# An antibody Fv against the helical face of a bacterial toxin

The binder covered a mostly helical face of a bacterial toxin, along with the end of a neighbouring strand. Leucines and alanines made up much of this surface, with acidic and amide side chains scattered among them. The target sequence may represent just one domain of the toxin.

Target: MSRADFTVVLSELAALDLADILQYTLEQWGERQMNLYAAKLNRGVRQLAANPQLGKPREDWFPGCRCFPVEHHLALYAVVEHEVRIARFFHERVDVPRHLP

Starting Fv: VH: DVQLQESGPSLVKPSQTLSLTCSVTGDSITNAVWSWIRKFPGNRLEYMGFVAFFDSTYYNPSLKSRISITRDTSKNQYYLDLNSVTTEDTATYYCANSNRGYWGQGTLVTVSA VL: DIVLTQSPATLSVTPGNSVSLSCRASQSINKILHWYQQKSHESPRLLIKYASTLMSGIPSRFSGSGSGTDFTLSINSVETEDFGMYFCQQLYSDPSTFGGGTKLEIK

Backbone model:
């Protein structure tokens, strides 16, 4: 039995979160490590595209919110129609409510 | 040491497709966010959209699905296609890397019969 | 769309004096606001990201402050190379939007 993957949609802010993460990795550990980490993040996002229910519900953060750990970061997303709409990527140690409205 | 350069036609006729290329040197485009932004006469700026990791894209709803942004990581280039242009699309078009603040010098595209 | 209103539209200043430029958002954008400088015939330059984070290579006379709806770019002791256009960009809500700009010119 096959299952069509969901489309991953990034907000601009989520895309900037990812770019900041990878820029920091580049600056601290170099291009090879940045590319390895980018590949790991990509695999985690593809897991969500294949199975959007993997994330834990966090309705207390925003309506429809789910969170899913990807390496040392959390993807905050919602599932709408056939899309995984990623709102943010935060470091796993971030106190998420302090960075939401 | 990262440089972005826009290229493409400076004159496009109404109803045609405006196609621009951004060539990036000094860094790989693979793991970043690559945007198109335009400045209208009168200095109003409009964010058009991006292509990013995983070939994920975002397009400003104001462009009503006329827009496509794609990338070719083997050429280290990304592209803007804007369909069905009108004279209201006359603007200076910039490619940009938003999180590092690098912008190209811009290219003026005039849409005129 | 979130509207960013920049004021004043033009600011004339004698080099050596300090100035503040305002950017106001039509609704809260937390601190997700960037400041750019664009001189004539040059590419825009990112000065400040996330309201207050000074970019590497930008002189320390530039600073940013604010959260929510009211944001300020400050330039201590303006130098002749600082003249040009300044604009803000919000990245909190899609689509990202820009302010109308403030022209900083020599008095």
């Amino acid at each position: 039995m096959s299952r069509a993957d969901f489309t991953v949609v990034l907000s601009e802010l989520a895309a900037l979160d990812l770019a900041d993460i990878l820029q920091y990795t580049l600056e601290q550990w170099g291009e090879r490590q940045m590319n390895l980490y980018a590949a790991k993040l990509n695999r985690g996002v593809r897991q969500l595209a294949a199975n959007p229910q993997l994330g834990k519900p966090r309705e207390d953060w925003f309506p429809g919110c789910r969170c899913f750990p990807v390496e040392h970061h959390l993807a905050l997303y919602a599932v709408v129609e056939h899309e995984v709409r990623i709102a943010r990527f935060f470091h796993e140690r971030v106190d998420v409510p302090r960075h939401l409205p | 040491d990262v440089q972005l350069q826009e290229s493409g036609p400076s004159l496009v006729k109404p109803s045609q497709t405006l196609s621009l290329t951004c060539s990036v040197t000094g860094d790989s485009i693979t793991n970043a966010v690559w945007s198109w932004i335009r400045k209208f006469p009168g200095n109003r700026l409009e964010y058009m959209g991006f292509v990013a990791f995983f070939d994920s894209t975002y397009y400003n709803p104001s462009l009503k699905s006329r827009i496509s942004i794609t990338r070719d990581t083997s050429k280290n280039q990304y592209y803007l296609d804007l369909n069905s242009v009108t004279t209201e699309d006359t603007a200076t078009y910039y490619c940009a890397n938003s999180n590092r603040g690098y912008w190209g010098q811009g290219t003026l595209v005039t849409v005129s019969a | 769309d979130i509207v960013l209103t920049q004021s004043p539209a033009t600011l004339s200043v004698t080099p050596g004096n300090s100035v503040s430029l305002s950017c106001r958002a039509s609704q809260s954008i937390n601190k997700i606001l960037h400041w750019y400088q664009q001189k004539s015939h040059e590419s825009p330059r990112l000065l400040i990201k996330y309201a207050s984070t000074l970019m590497s290579g930008i002189p320390s006379r530039f600073s940013g402050s604010g959260s929510g709806t009211d944001f300020t770019l400050s330039i201590n002791s303006v130098e002749t190379e600082d003249f040009g256009m300044y604009f803000c960009q919000q990245l909190y809500s899609d689509p990202s939007t820009f302010g109308g700009g403030t022209k900083l010119e020599i008095k």

Nothing was measured in the lab: every structure and every effect described here came from computation. Binder residues carry a VH or VL prefix and are numbered sequentially along each chain, not by an antibody scheme. Residues without a prefix belong to the target. Each candidate was built on the working design, the best so far, and compared with it.

## 1. VH F54->L + VL Y50->F

The modelled interaction became much weaker, so the starting Fv remained the working design. VH F54, in CDR-H2, had lain against L18, N42 and V45, whereas the smaller leucine reached only N42. In CDR-L2, removing the hydroxyl of VL Y50 cost its hydrogen bond to D20, and the ring settled against L13. Either loss could have mattered.

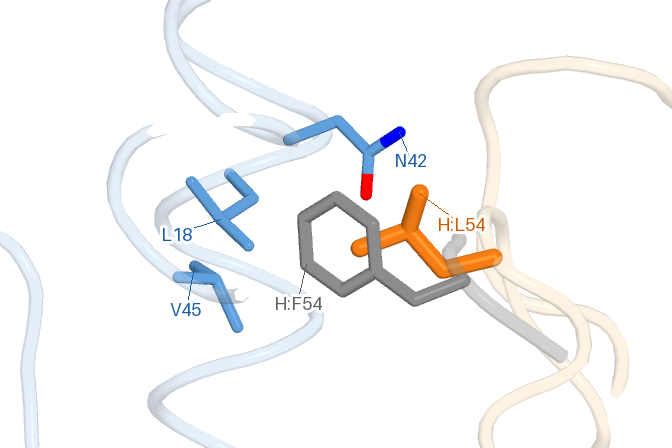
VH F54->L beside target L18, N42 and V45, with the old side chain gray, the new one orange and target residues blue. In every panel, a dashed line is a polar contact in that particular model; the discussion ignores those that don't recur across predictions.

## 2. VH N31->E + VL Y50->I

This pair was predicted to weaken binding sharply and was dropped. Glutamate at VH 31, in CDR-H1, still touched L22 but lost the asparagine's hydrogen bond to N35. Isoleucine at VL 50 could not bond to D20 and found no lasting contact. Both replacements removed a hydrogen-bond donor, a plausible cost against these polar partners.

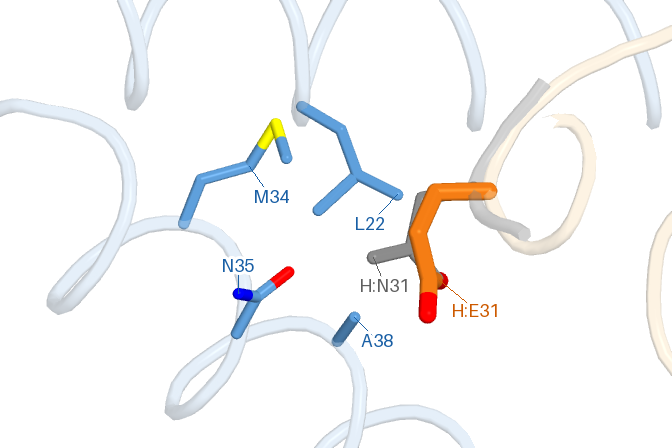
VH N31->E with target L22, M34, N35 and A38.

## 3. VL Y92->E + VL D94->P

These CDR-L3 mutations were expected to hurt, and neither was kept. VL 92 only grazed L13 and P101 before and after. VL D94 had rested on S11 and hydrogen-bonded to the backbone of E12, and proline did neither. Those contacts may have been worth more than relief from the like charge of E12.

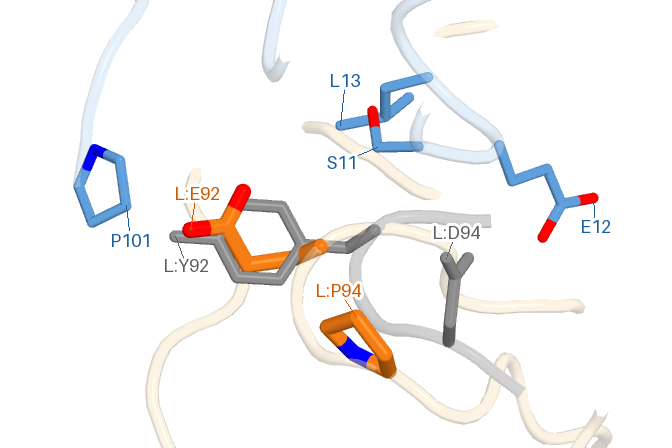
VL D94->P and VL Y92->E with target S11, E12, L13 and P101.

## 4. VL Y92->H + VL D94->T

The modelled interaction weakened, leaving the working design unchanged. Histidine at VL 92 was as peripheral as tyrosine. Threonine at VL 94 merely brushed E12, giving up the S11 contact and the backbone bond, and framework residue VH Y47 also lost its hydrogen bond to E12. A looser hold around E12 was a possible cause.

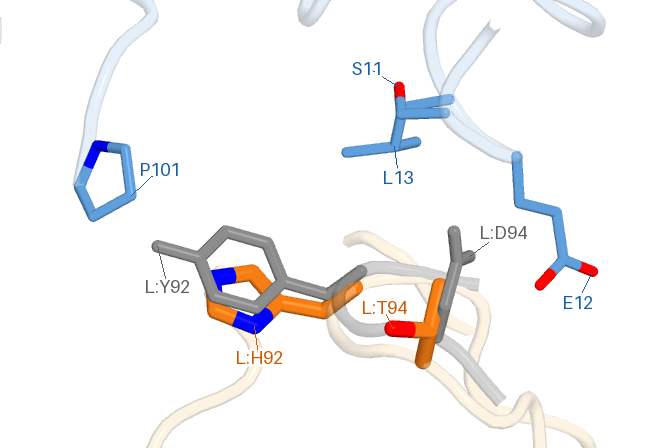
VL D94->T and VL Y92->H with target S11, E12, L13 and P101.

## 5. VH A32->S + VH Y58->N

Predicted binding strengthened, and this became the working design. VH 32 made no stable target contact as either residue. In CDR-H2, VH Y58 had only skimmed L10, but asparagine hydrogen-bonded to its backbone. A small amide suits the exposed backbone of a strand, although an indirect effect of the serine could not be excluded. Elsewhere, VL Y92 gained contact with L13, and VL K49 lost its salt bridge to D20.

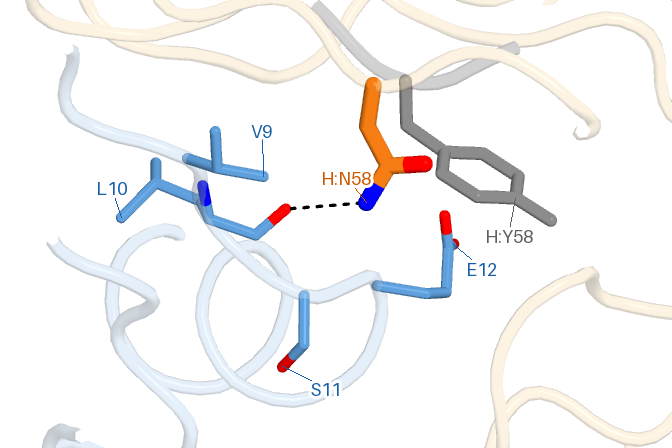
VH Y58->N with target V9, L10, S11 and E12.

## 6. VH T30->R + VH A52->E

Together these were expected to help, and both were carried forward. VH T30, in CDR-H1, had made no consistent contact, while the long, positive arginine formed a salt bridge with E31 and a hydrogen bond to N35. VH A52, in CDR-H2, had hardly reached L10; glutamate lay against L10 and A15, presumably using its methylene groups. VH N31 also shifted from L22 and N35 to A19, bonding to its backbone. The gain could not be divided between the mutations.

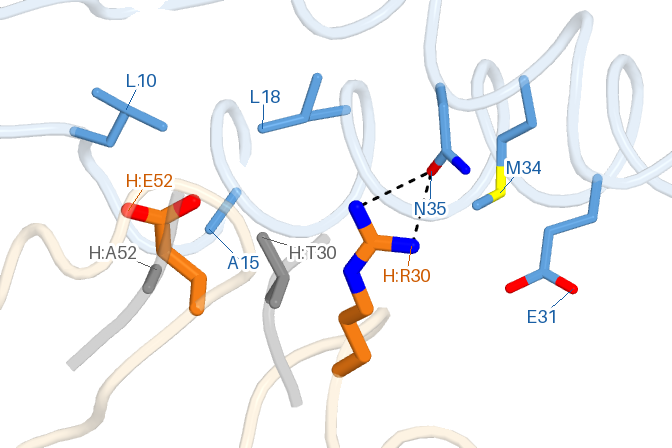
VH A52->E and VH T30->R with target L10, A15, L18, E31, M34 and N35.

## 7. VH N31->L + VL Y92->N

Predicted binding was essentially unchanged, so the working design stood. Leucine at VH 31 gave up the backbone bond to A19 but nestled against L22, Q23 and M34, perhaps an even exchange of polar for nonpolar contact. At VL 92, the tyrosine's contact with P101 faded to a light touch of L13 and P101.

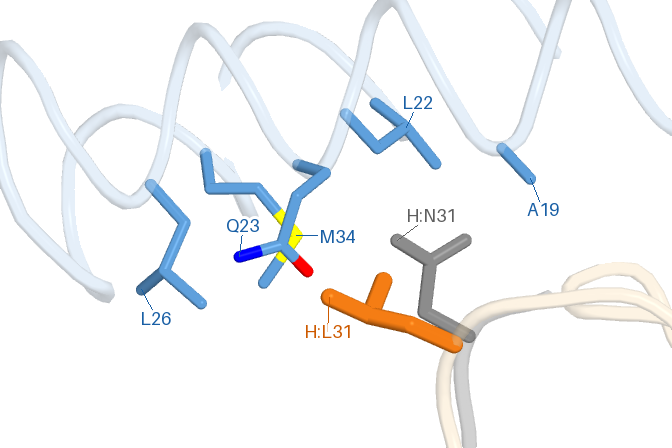
VH N31->L with target A19, L22, Q23, L26 and M34.

## 8. VH N31->L + VL L91->N

The modelled interaction held level, and the candidate was not adopted. The VH leucine again traded A19 for L22, Q23 and M34. In CDR-L3, asparagine at VL 91 sat against E12 as the similarly sized leucine had. Both positions appeared to accept either side chain.

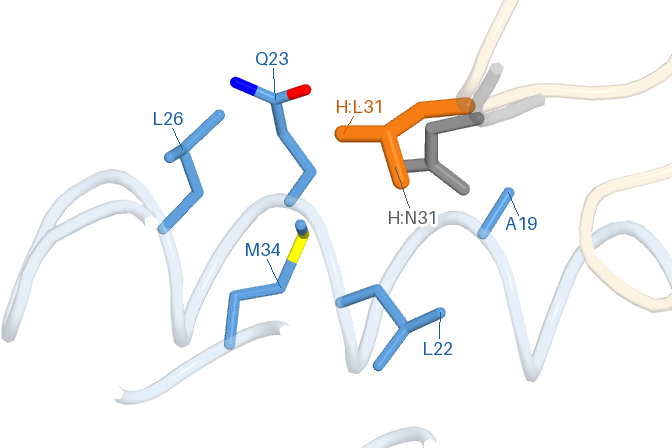
VH N31->L among target A19, L22, Q23, L26 and M34.

## 9. VL N30->S + VL Y92->N

These were expected neither to help nor to hurt, and were set aside. VL N30, in CDR-L1, and VL Y92 had both leaned on P101. The serine lost that contact and the new asparagine only grazed L13 and P101, suggesting that the target's C-terminal end contributed little.

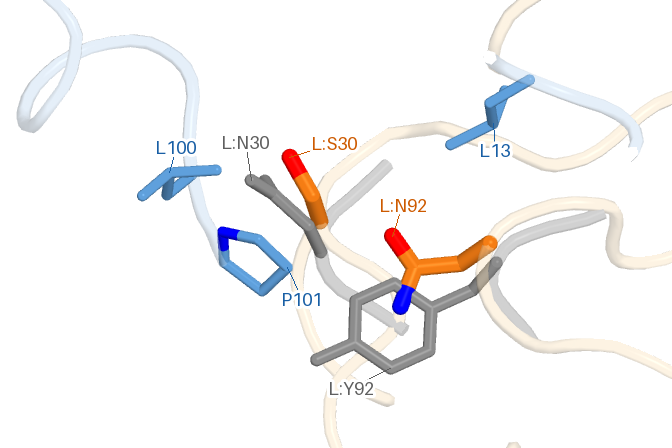
VL Y92->N and VL N30->S with target L13, L100 and P101.

## 10. VH F50->I + VL L91->A

The prediction was for far weaker binding, and the pair was discarded. The ring of VH F50, in CDR-H2, had covered S11, E12 and A15, but isoleucine scarcely reached L10 and A15. Alanine at VL 91 likewise drew away from E12. Shrinking both probably left this area underfilled. The bonds from VH R30 to E31 and N35 also vanished, hinting at a wider shift.

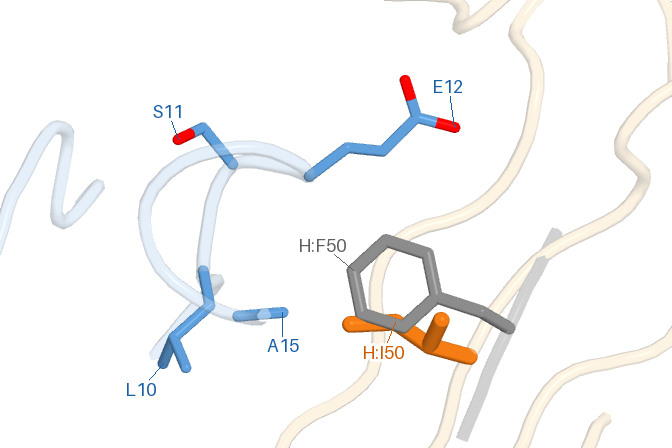
VH F50->I with target L10, S11, E12 and A15.

## 11. VH E52->V + VH F53->Y

The modelled interaction weakened greatly, and neither mutation stayed. The shorter valine kept A15 but lost L10. Next door, VH F53 had touched L22 and A38, and tyrosine retained only A38, possibly because its hydroxyl fitted poorly in this nonpolar patch. VH R30 and VH N31 lost their polar bonds as well.

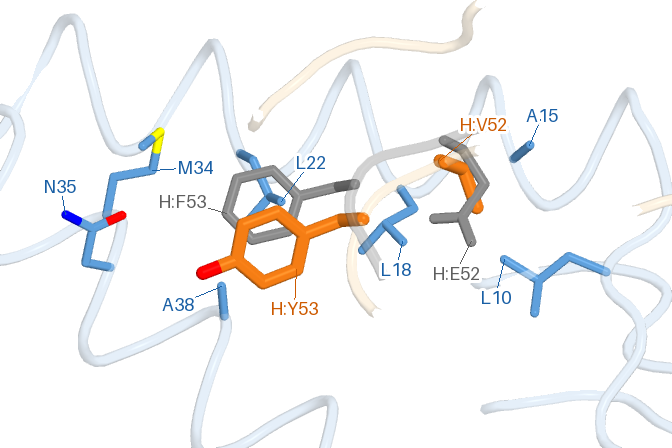
VH F53->Y and VH E52->V with target L10, A15, L18, L22, M34, N35 and A38.

## 12. VH S56->L + VL L91->N

This pair was predicted to strengthen binding and became the working design. VH S56, in CDR-H2, had been at the edge of V8 and L10, and leucine packed against both, a natural match for nonpolar strand residues. VL N91 donated a hydrogen bond to E12, while VH Y47 and VL D94 lost theirs to that residue. VH F54 gained A38. The VL mutation had also appeared in neutral candidate 8, but with another partner, so its share remained uncertain.

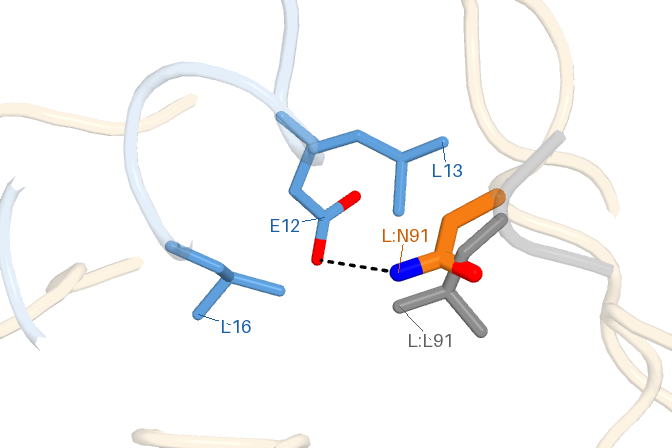
VL L91->N with target E12, L13 and L16.

## 13. VH R30->H + VH F54->V

A large loss of binding was predicted, and the working design was retained. Histidine, shorter and mostly uncharged, lost the arginine's bonds to E31 and N35 and only brushed M34 and N35. VH F54 had spanned L18, A38, L41 and N42; valine kept just N42. As in candidate 1, a smaller aliphatic side chain seemed unable to bridge the helices.

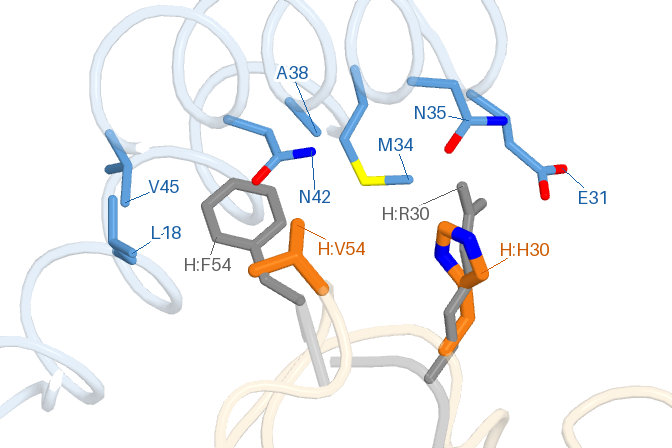
VH F54->V and VH R30->H with target L18, E31, M34, N35, A38, N42 and V45.

## 14. VH F50->M + VH F53->L

Replacing these rings made the modelled interaction much weaker, and both phenylalanines stayed. Methionine kept E12 and A15 but exchanged S11 for L10. Leucine moved from L22, M34 and A38 to L18, A19 and L22. Both still packed, so the local contacts did not readily explain the drop. The rings may have positioned the neighbouring loop, since VH R30 and VH N31 again lost their polar bonds.

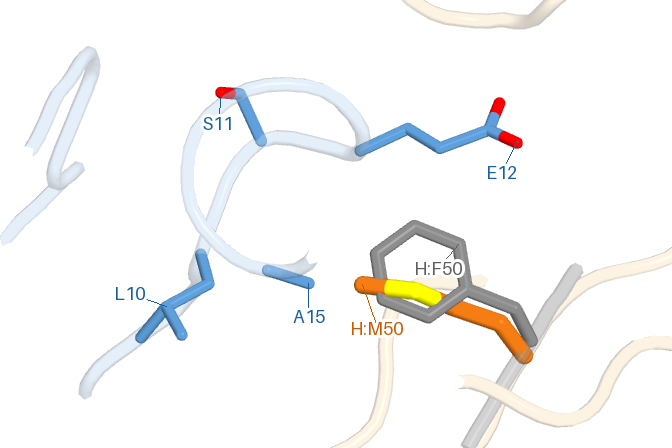
VH F50->M with target L10, S11, E12 and A15.

## 15. VL Y92->F + VL S96->G

No real change in binding was predicted, and the pair was not taken forward. Phenylalanine rested on P101 as tyrosine had, and glycine lost only the serine's faint touch of E12. Neither CDR-L3 hydroxyl appeared to matter much.

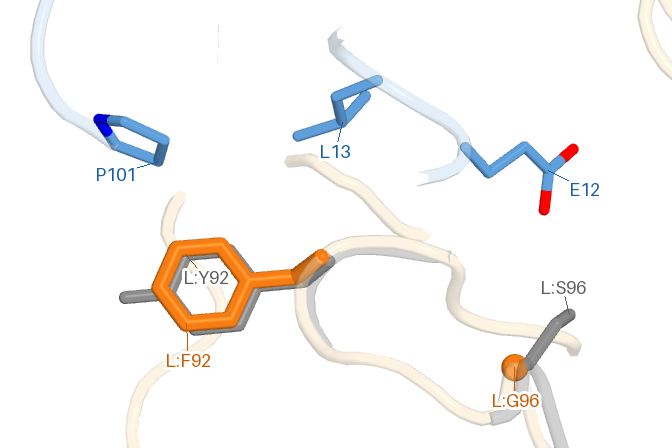
VL Y92->F and VL S96->G with target E12, L13 and P101.

## 16. VH E52->A + VL N30->S

These mutations were expected to hurt badly and were rejected. Restoring alanine at VH 52 removed the packing on L10 and left only a trace of contact with A15. VL 30 was marginal to P101 either way. As in candidate 11, shortening VH 52 coincided with VH R30 losing E31 and N35. The glutamate may therefore have supported that arrangement, though it was never changed alone.

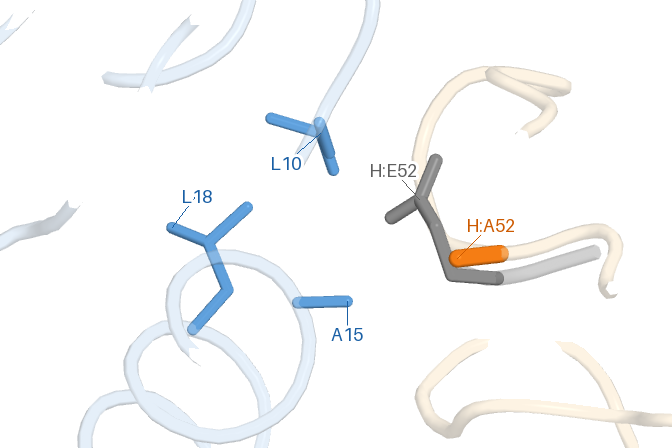
VH E52->A with target L10, A15 and L18.

## 17. VH N31->E + VH L56->W

Predicted binding fell steeply, and the candidate was dropped. VH N31 had bonded to the backbone of A19, and VH L56 had covered V8 and L10. The mutant could not be placed reliably on the target, so its contacts were unknown. Tryptophan may have been too bulky, or the added negative charge unwelcome, as it may have been in candidate 2.

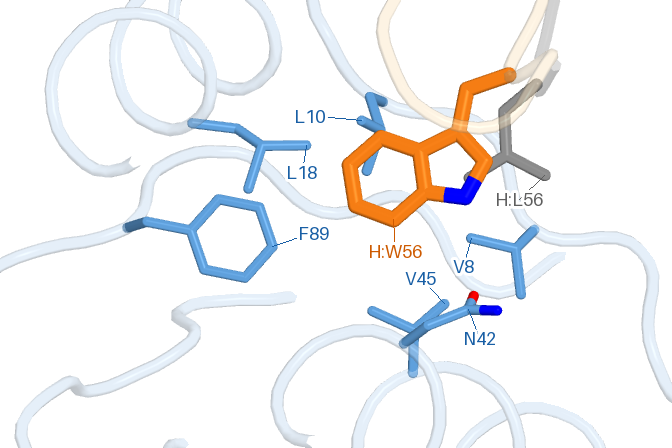
VH L56->W, laid onto the earlier design's pose, with target V8, L10, L18, N42, V45 and F89.

## The final design and what this target wants

The best design was candidate 12, carrying VH T30->R + VH A32->S + VH A52->E + VH S56->L + VH Y58->N + VL L91->N. Its interface was modelled confidently, and its predicted binding was far stronger than that of the starting Fv.

Final Fv: VH: DVQLQESGPSLVKPSQTLSLTCSVTGDSIRNSVWSWIRKFPGNRLEYMGFVEFFDLTNYNPSLKSRISITRDTSKNQYYLDLNSVTTEDTATYYCANSNRGYWGQGTLVTVSA VL: DIVLTQSPATLSVTPGNSVSLSCRASQSINKILHWYQQKSHESPRLLIKYASTLMSGIPSRFSGSGSGTDFTLSINSVETEDFGMYFCQQNYSDPSTFGGGTKLEIK

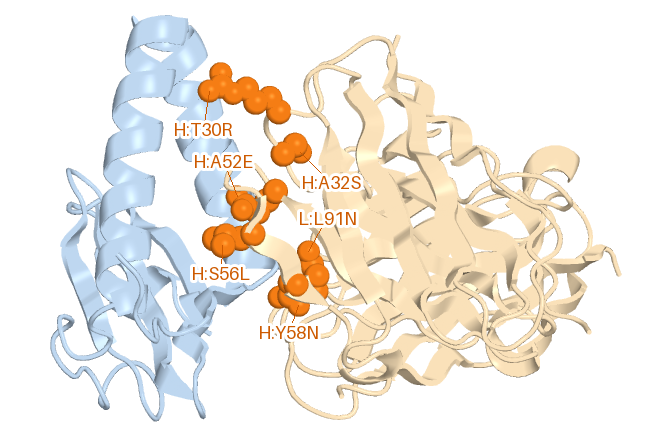
The whole final complex, with the target pale blue, the binder pale orange and side chains that differ from the start as orange spheres.

Mutations always came in pairs, so preferences at single positions remain inferences. The predictions favored an interface carried by CDR-H2, with phenylalanines at VH 50 over S11, E12 and A15, at VH 53 against L22, M34 and A38, and at VH 54 across L18, A38, L41 and N42. Around them, they favored a long glutamate at VH 52 reaching L10 and A15, and leucine at VH 56 on V8 and L10.

The favored polar partners were arginine at VH 30 for E31 and N35, asparagine at VH 58 for the L10 backbone, and asparagine at VL 91 for E12. VH 31 accepted asparagine or leucine, and the VL contacts with P101 looked dispensable.

The predictions argued against replacing the CDR-H2 phenylalanines, shortening VH 30 or VH 52, or placing glutamate at VH 31, tryptophan at VH 56 or alanine at VL 91. In the starting design, they also favored leaving VL Y50 and VL D94 in place.